Q: The target is a polyketide cyclase from Actinomycetes.

Target sequence: MVDRDTRGTIGDVDRLLRFVLGPGRLPEWIRASLAAKDTLLVEEGLTGTVTYRGFRAPGRYSSWRKETVTGAIAIAPDRLVVWAGHFRHIDVPLTHPVRGTVEVRAERPDRVCFAYDAGATNPERAGRVEVRLRTAQAERIAHLLTRPGPPGSGRP

Starting minibinder sequence: QGILIIVILLRRRYDRRRGIHRRQYLLVIYNDDDDESFIQYVYITFDYDDDGNILSMRVRSYYYFLPQ

The two are predicted to dock like this:
Amino acid sequence: MVDRDTRGTIGDVDRLLRFVLGPGRLPEWIRASLAAKDTLLVEEGLTGTVTYRGFRAPGRYSSWRKETVTGAIAIAPDRLVVWAGHFRHIDVPLTHPVRGTVEVRAERPDRVCFAYDAGATNPERAGRVEVRLRTAQAERIAHLLTRPGPPGSGRP
Amino acid sequence: QGILIIVILLRRRYDRRRGIHRRQYLLVIYNDDDDESFIQYVYITFDYDDDGNILSMRVRSYYYFLPQ
């Protein structure tokens, strides 16, 4: 007789971790759309955090909050996608002025930070969101993203 | 430094009339990986049938962060 409780417990842990941390993968439809372009970088399964500062949304308030997540980063010549937990935090055309609403820096050789205002992409929200992902390619990611913006898209 | 996750099975029930298994877990997540330390407590209730299909999953989260 197969011990259903023991086997279900192992599967439950994996499901729990995916539910709590997120799948750490890009959805297949995003992966397919990136494969139709010259993708510069795709990294999935990255551990990290999301920090919410002064975050507000309809029917919801939050103080400072920090969550452990698994995330993914994809860079194509005209697109940046950052997924963390269960949310698509960033998905912007690199040649569009909206790119300037996203700050990217390599805080360490192995940690990249993406920061944005929640209201920039959703007018019903406010506050600052910081997505930090562990990657050995942190400096390359920051470098790739300092080049592609349109004139006047970035910081003063 | 790093992430430590402890998974604790708090409760296990089986409703024989309905064929529904219920499990309640506590995940304790200690994150000390990026110069900010915090502890996250996540309570999850899992209902699934005899075939292993998840019927429902409910979560409550409590956050406790440590000063830098």

A: The structures and binding effects discussed here come from a prediction model, so they are plausible estimates rather than measurements.

Q: What does the swap M57L do in the binder's fourth strand?

A: Met57 rests against target Phe19. With leucine, predicted binding is unchanged, so the starting design remains the incumbent, the best so far and the base for the next mutant. Leu57 keeps that contact, suggesting that either hydrophobic side chain suits the ring.

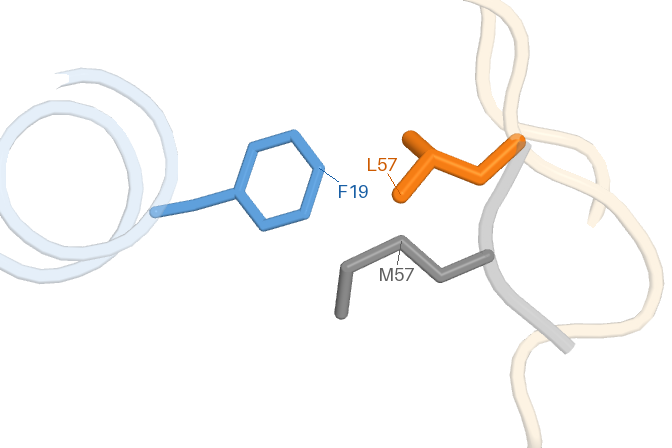
M57L beside target Phe19, with the old side chain gray, the new one orange and the target's residue blue. Here and below, any dashes link polar atoms that lie close in one sampled model; some don't hold up in repeat predictions, and the text doesn't count them.

Q: What about D35Y together with V59L?

A: Binder Asp35, in a loop, forms a salt bridge with target Arg111, and Val59, in the fourth strand, touches target Phe19. The mutant comes out level in the prediction and is set aside. Its placement on the target is too uncertain to interpret the new contacts.

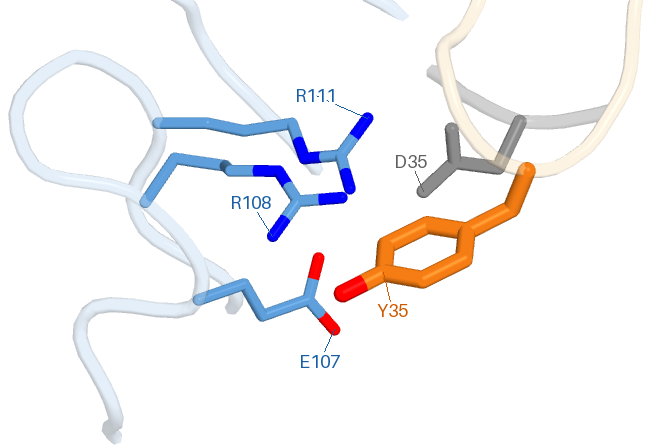
D35Y with target Glu107, Arg108 and Arg111.

Q: How does M57I fare?

A: This again replaces the methionine lying on target Phe19, and computed binding holds steady. Isoleucine reaches the same ring, so the exact hydrophobic shape seems to matter little here. Met57 stays.

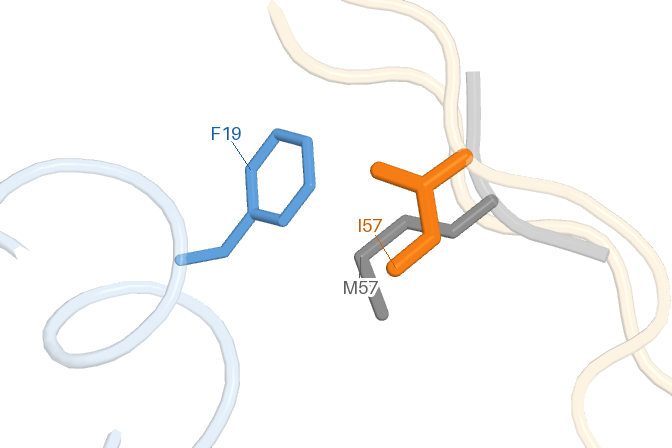
M57I next to target Phe19.

Q: And F65Y, farther along that strand?

A: Binder Phe65 only grazes target Trp64. Predicted binding is unchanged, and so is the incumbent. Tyrosine makes fuller contact with Trp64, but the binder loses its Asp35 salt bridge and the backbone hydrogen bond from Gly52 to target Arg15, which may offset any gain.

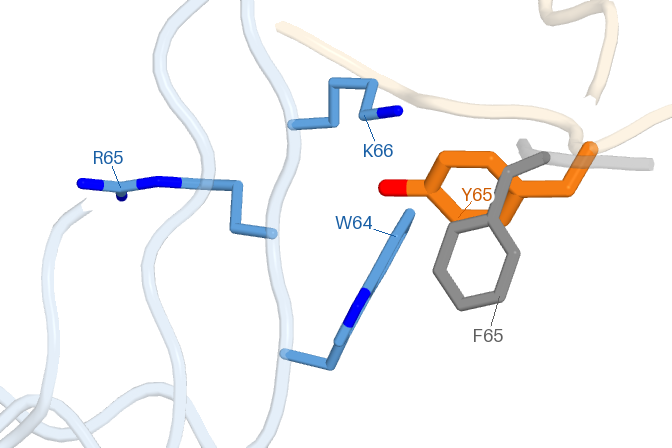
F65Y with target Trp64, Arg65 and Lys66.

Q: What happens with E36I?

A: Glu36 sits in a binder loop, just brushing target Lys66. The swap leaves computed binding about where it was and is not kept. Isoleucine settles against target Trp64, but that added hydrophobic contact apparently brings no net benefit.

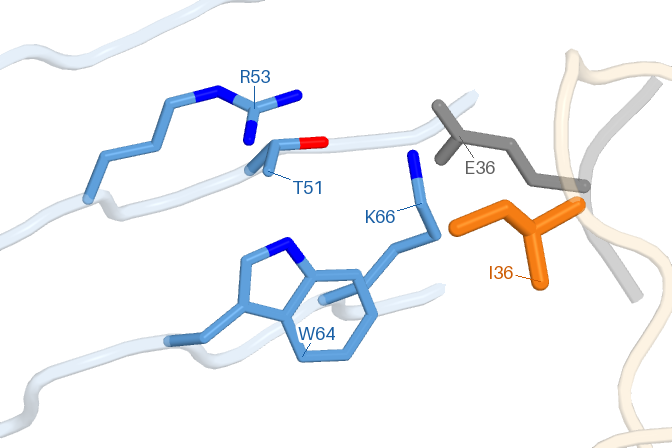
E36I among target Thr51, Arg53, Trp64 and Lys66.

Q: What about I44L, in the third strand?

A: Binder Ile44 leans on Leu16 in a target helix. The prediction is a tie, so Ile44 stays. Leucine reaches target Phe19 and Val20 as well, while binder Leu27 loses touch with Leu16. The packing may be redistributed more than strengthened.

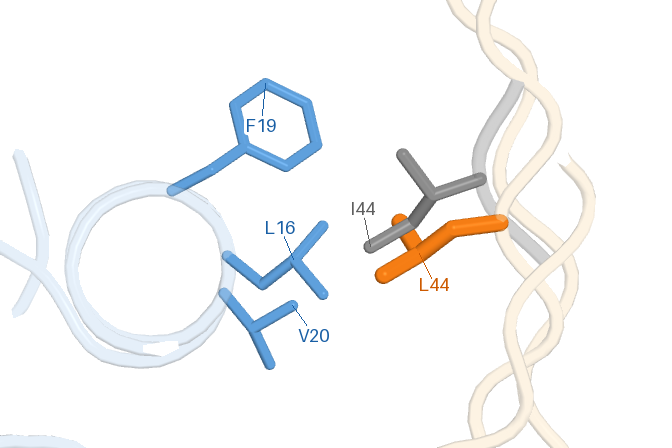
I44L with target Leu16, Phe19 and Val20.

Q: What does D50G do?

A: Asp50, in a binder loop, has no lasting contact with the target. Predicted binding is unchanged, and the swap is dropped. The glycine backbone hydrogen-bonds to target Arg4, and binder Tyr48 to target Asp12, but the bond from binder Gly52 to target Arg15 disappears, perhaps making an even trade.

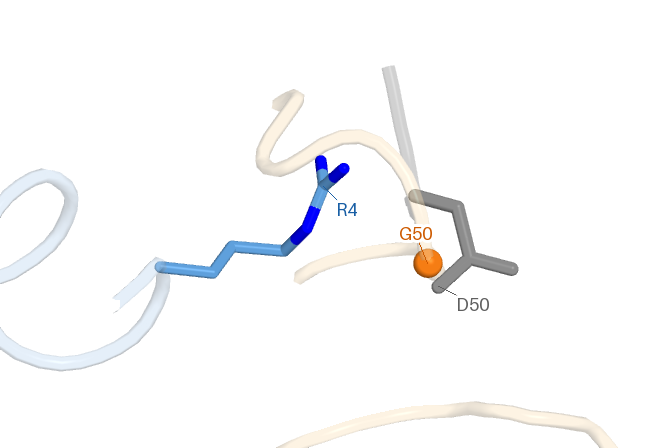
D50G near target Arg4.

Q: How about L27E with G52W?

A: Leu27, in the binder's second strand, sits against target Leu16 and Val20, while Gly52 makes that loop hydrogen bond to target Arg15. This mutant comes out behind in the prediction and is discarded. No reliable bound arrangement emerges. Burying a charge against hydrophobic residues could be costly, as could replacing a flexible glycine with tryptophan, but the effects cannot be separated.

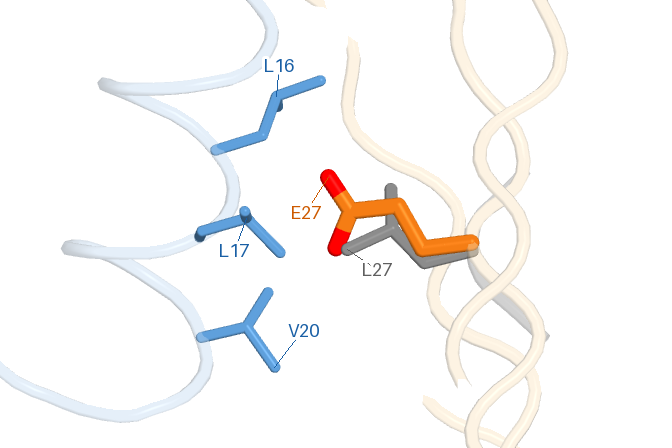
L27E, overlaid on the incumbent's pose, with target Leu16, Leu17 and Val20.

Q: And R23W, also in the second strand?

A: Binder Arg23 hydrogen-bonds to target Thr9 and pairs with the charge of target Asp12. Computed binding stays level, so arginine is retained. Tryptophan only skims Thr9, and binder Tyr25 also loses its contacts with Asp12, suggesting that these interactions contribute little overall.

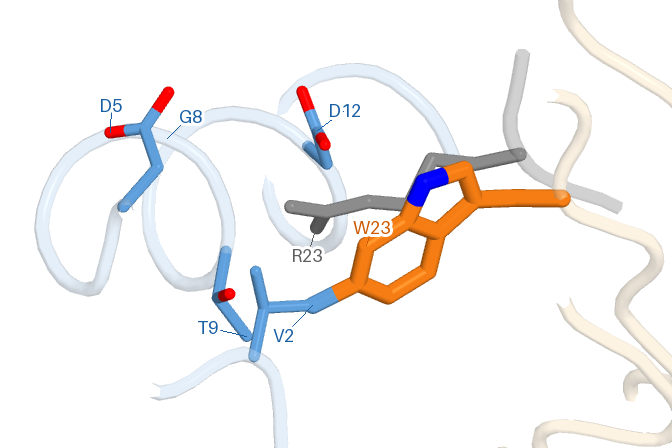
R23W with target Val2, Asp5, Gly8, Thr9 and Asp12.

Q: What about F46E, in the third strand?

A: Binder Phe46 lies against target Asp12 and Leu16. Predicted binding is improved, and this mutant becomes the incumbent. Glu46 forms a salt bridge with target Arg15, which loses its bond to binder Gly52, and binder Ile44 now reaches target Val20. A carboxylate probably suits this charged part of the helix better than an aromatic ring does.

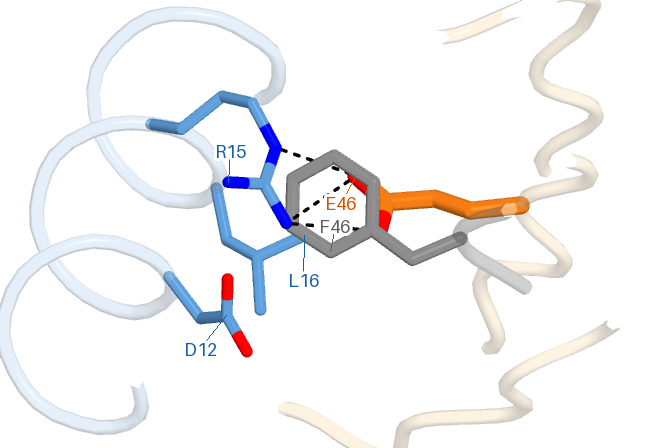
F46E with target Asp12, Arg15 and Leu16.

Q: What comes of L27F plus D35N?

A: In the incumbent, Leu27 touches target Leu16 and Val20, and Asp35 pairs with target Arg108 and Arg111. Predicted binding is unchanged, and neither swap is kept. Phe27 lies on target Leu16 and Leu17, while Asn35 finds no stable partner. A new salt bridge from binder Asp33 to target Lys66 may help compensate.

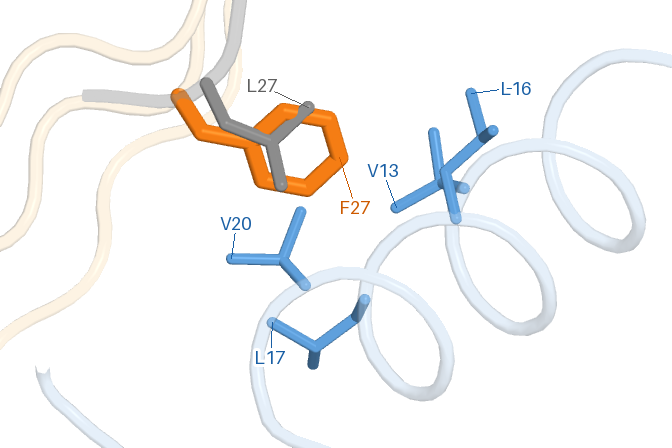
L27F among target Val13, Leu16, Leu17 and Val20.

Q: And V7L, in the first strand?

A: Binder Val7 contacts target Val13. The mutant draws level in the prediction, so valine stays. The longer leucine also reaches target Leu16, but more contact with a residue the binder already covers seems to add little.

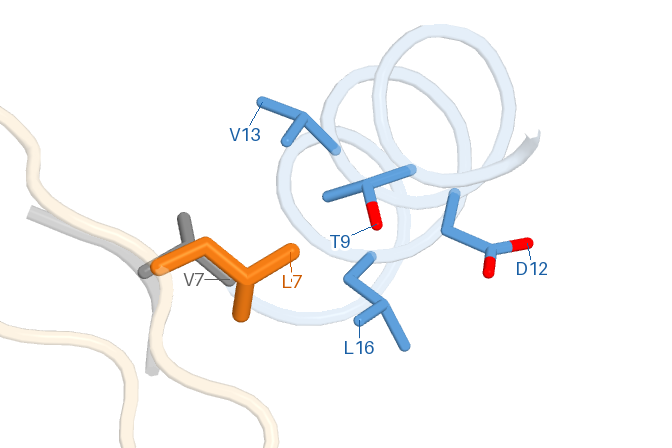
V7L with target Thr9, Asp12, Val13 and Leu16.

Q: What does F65K do?

A: In this incumbent, Phe65 has no consistent target contact. Computed binding goes up sharply, and F65K is carried forward with F46E. Lys65 lies against target Trp64. In the binder's loop, Glu36 gains a salt bridge to target Arg53 and a backbone hydrogen bond to target Lys66, and Asp34 meets target Arg111. Tyrosine also reaches Trp64 in the earlier mutant without helping, so the better-seated loop may matter more than that contact alone.

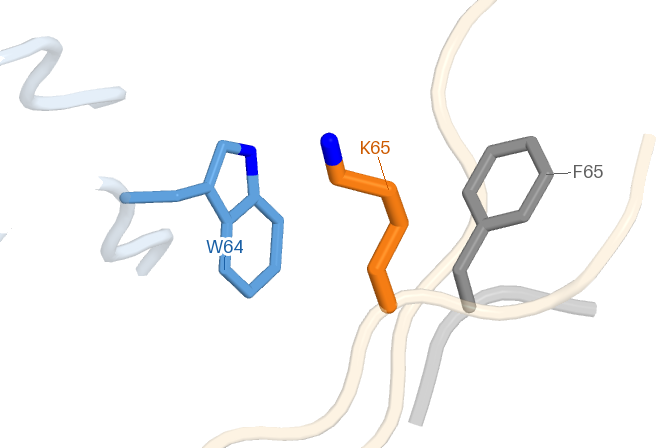
F65K beside target Trp64.

Q: How does R23Y fare?

A: Binder Arg23 pairs with target Asp12 but also sits near the positive charge of target Arg15. Predicted binding is unchanged, and the incumbent stands. Tyrosine merely brushes target Thr6. Removing an attraction and a repulsion together may cancel out, and the tryptophan result likewise suggests a tolerant position.

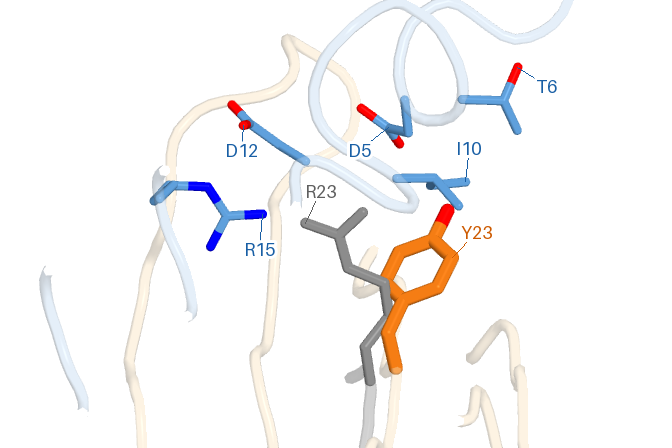
R23Y with target Asp5, Thr6, Ile10, Asp12 and Arg15.

Q: What about Y63K, in the fourth strand?

A: Binder Tyr63 stretches over target Arg65, Lys66 and Glu67, hydrogen-bonding to the glutamate. Predicted binding is reduced, so tyrosine stays. Lysine forms a salt bridge with Glu67 but loses contact with Lys66 and brings its charge close to Arg65. That repulsion and the loss of the broad ring probably outweigh the new pairing.

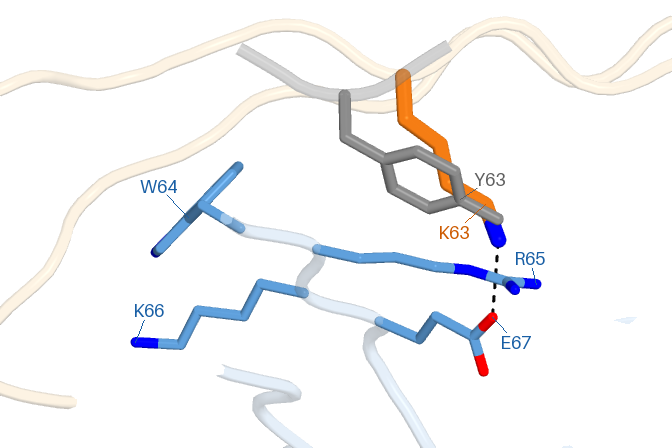
Y63K with target Trp64, Arg65, Lys66 and Glu67.

Q: And L27V together with V59R?

A: Binder Leu27 contacts target Leu16 and Val20, and binder Val59 contacts target Phe19. The pair comes out ahead in the prediction, and both swaps join the incumbent. Val27 keeps only the Val20 contact. Arg59 still lies on Phe19 and adds hydrogen bonds to the backbone of Phe19 and Val20. Arginine's long stem and polar tip plausibly suit this spot, but neither swap appears alone, so the credit cannot be assigned.

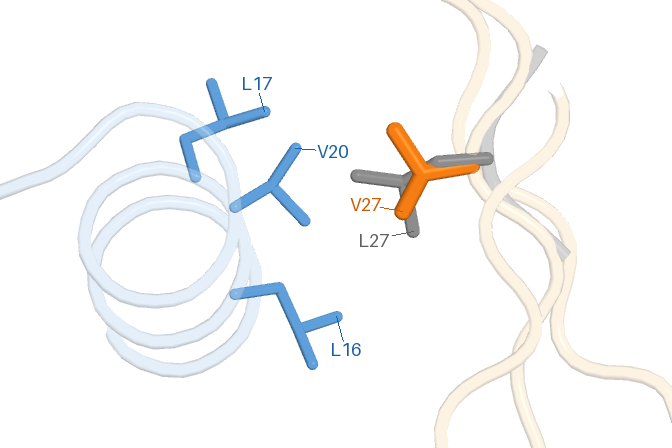
L27V with target Leu16, Leu17 and Val20.

Q: What happens with F38D, in the third strand?

A: Binder Phe38 covers Thr49, Trp64, Lys66, Glu67 and Thr68 on the target's strands. Computed binding goes down steeply, and the swap is rejected. Aspartate offers only a salt bridge to Lys66, while binder Asn31 and Asp34 lose their hydrogen bonds to Thr68 and Thr49, respectively. The ring likely both fills this surface and steadies its polar neighbours.

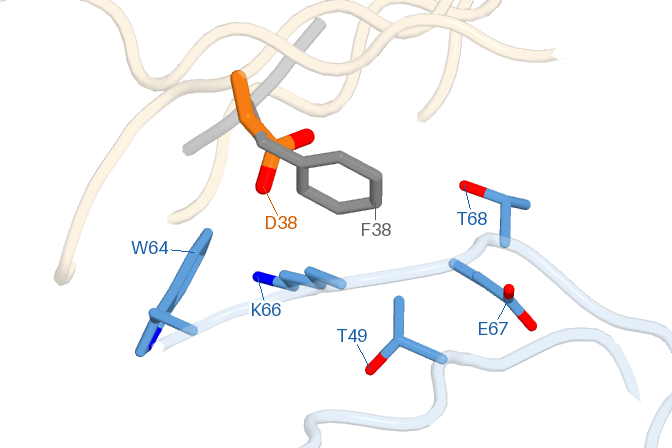
F38D with target Thr49, Trp64, Lys66, Glu67 and Thr68.

Q: How about Y25V with I44Q?

A: Binder Tyr25, in the second strand, rests on target Leu16, and binder Ile44 on target Leu16 and Phe19. The mutant falls far behind in the prediction, leaving the incumbent in place. Val25 makes no sustained contact, Gln44 hardly reaches target Val20, and the binder shifts, breaking its Arg23 salt bridge. Lost hydrophobic cover around Leu16 is a likely cause, though either swap could be responsible.

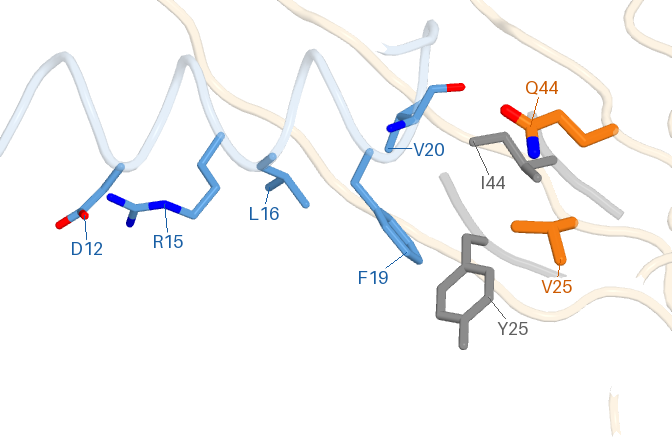
I44Q and Y25V with target Asp12, Arg15, Leu16, Phe19 and Val20.

Q: Which design is best overall?

A: The one carrying L27V, F46E, V59R and F65K, whose predicted binding is greatly improved over the start, with a confidently modelled interface.

Its sequence: QGILIIVILLRRRYDRRRGIHRRQYLVVIYNDDDDESFIQYVYITEDYDDDGNILSMRRRSYYYKLPQ

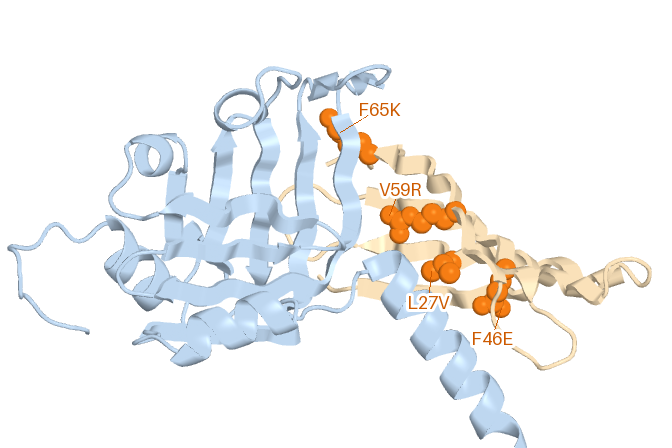
The whole complex, with the target pale blue, the binder pale orange and the side chains from L27V, F46E, V59R and F65K as orange spheres.

Q: What does this target want from a binder?

A: On the target's helical side, the predictions favor hydrophobic cover over Leu16, Phe19 and Val20, supplied by binder Tyr25, Val27, Ile44 and Met57. Around that patch they favor an acid at binder position 46, facing target Arg15, and, at least alongside Val27, an arginine at 59 that reaches the target's backbone.

On the target's strands, they favor aromatic rings at binder positions 38 and 63 and a lysine at 65 against target Trp64. The binder's acidic loop, Asp33 to Glu36, meets target Arg53, Lys66, Arg111 and Arg134, although the charge at binder position 35 seems dispensable.

Exchanging one hydrophobic side chain for another mostly leaves predicted binding unchanged. The predictions argue against trading the rings at 38 or 63 for a salt bridge and, judging from paired swaps, against making 27 or 44 polar or trimming Tyr25.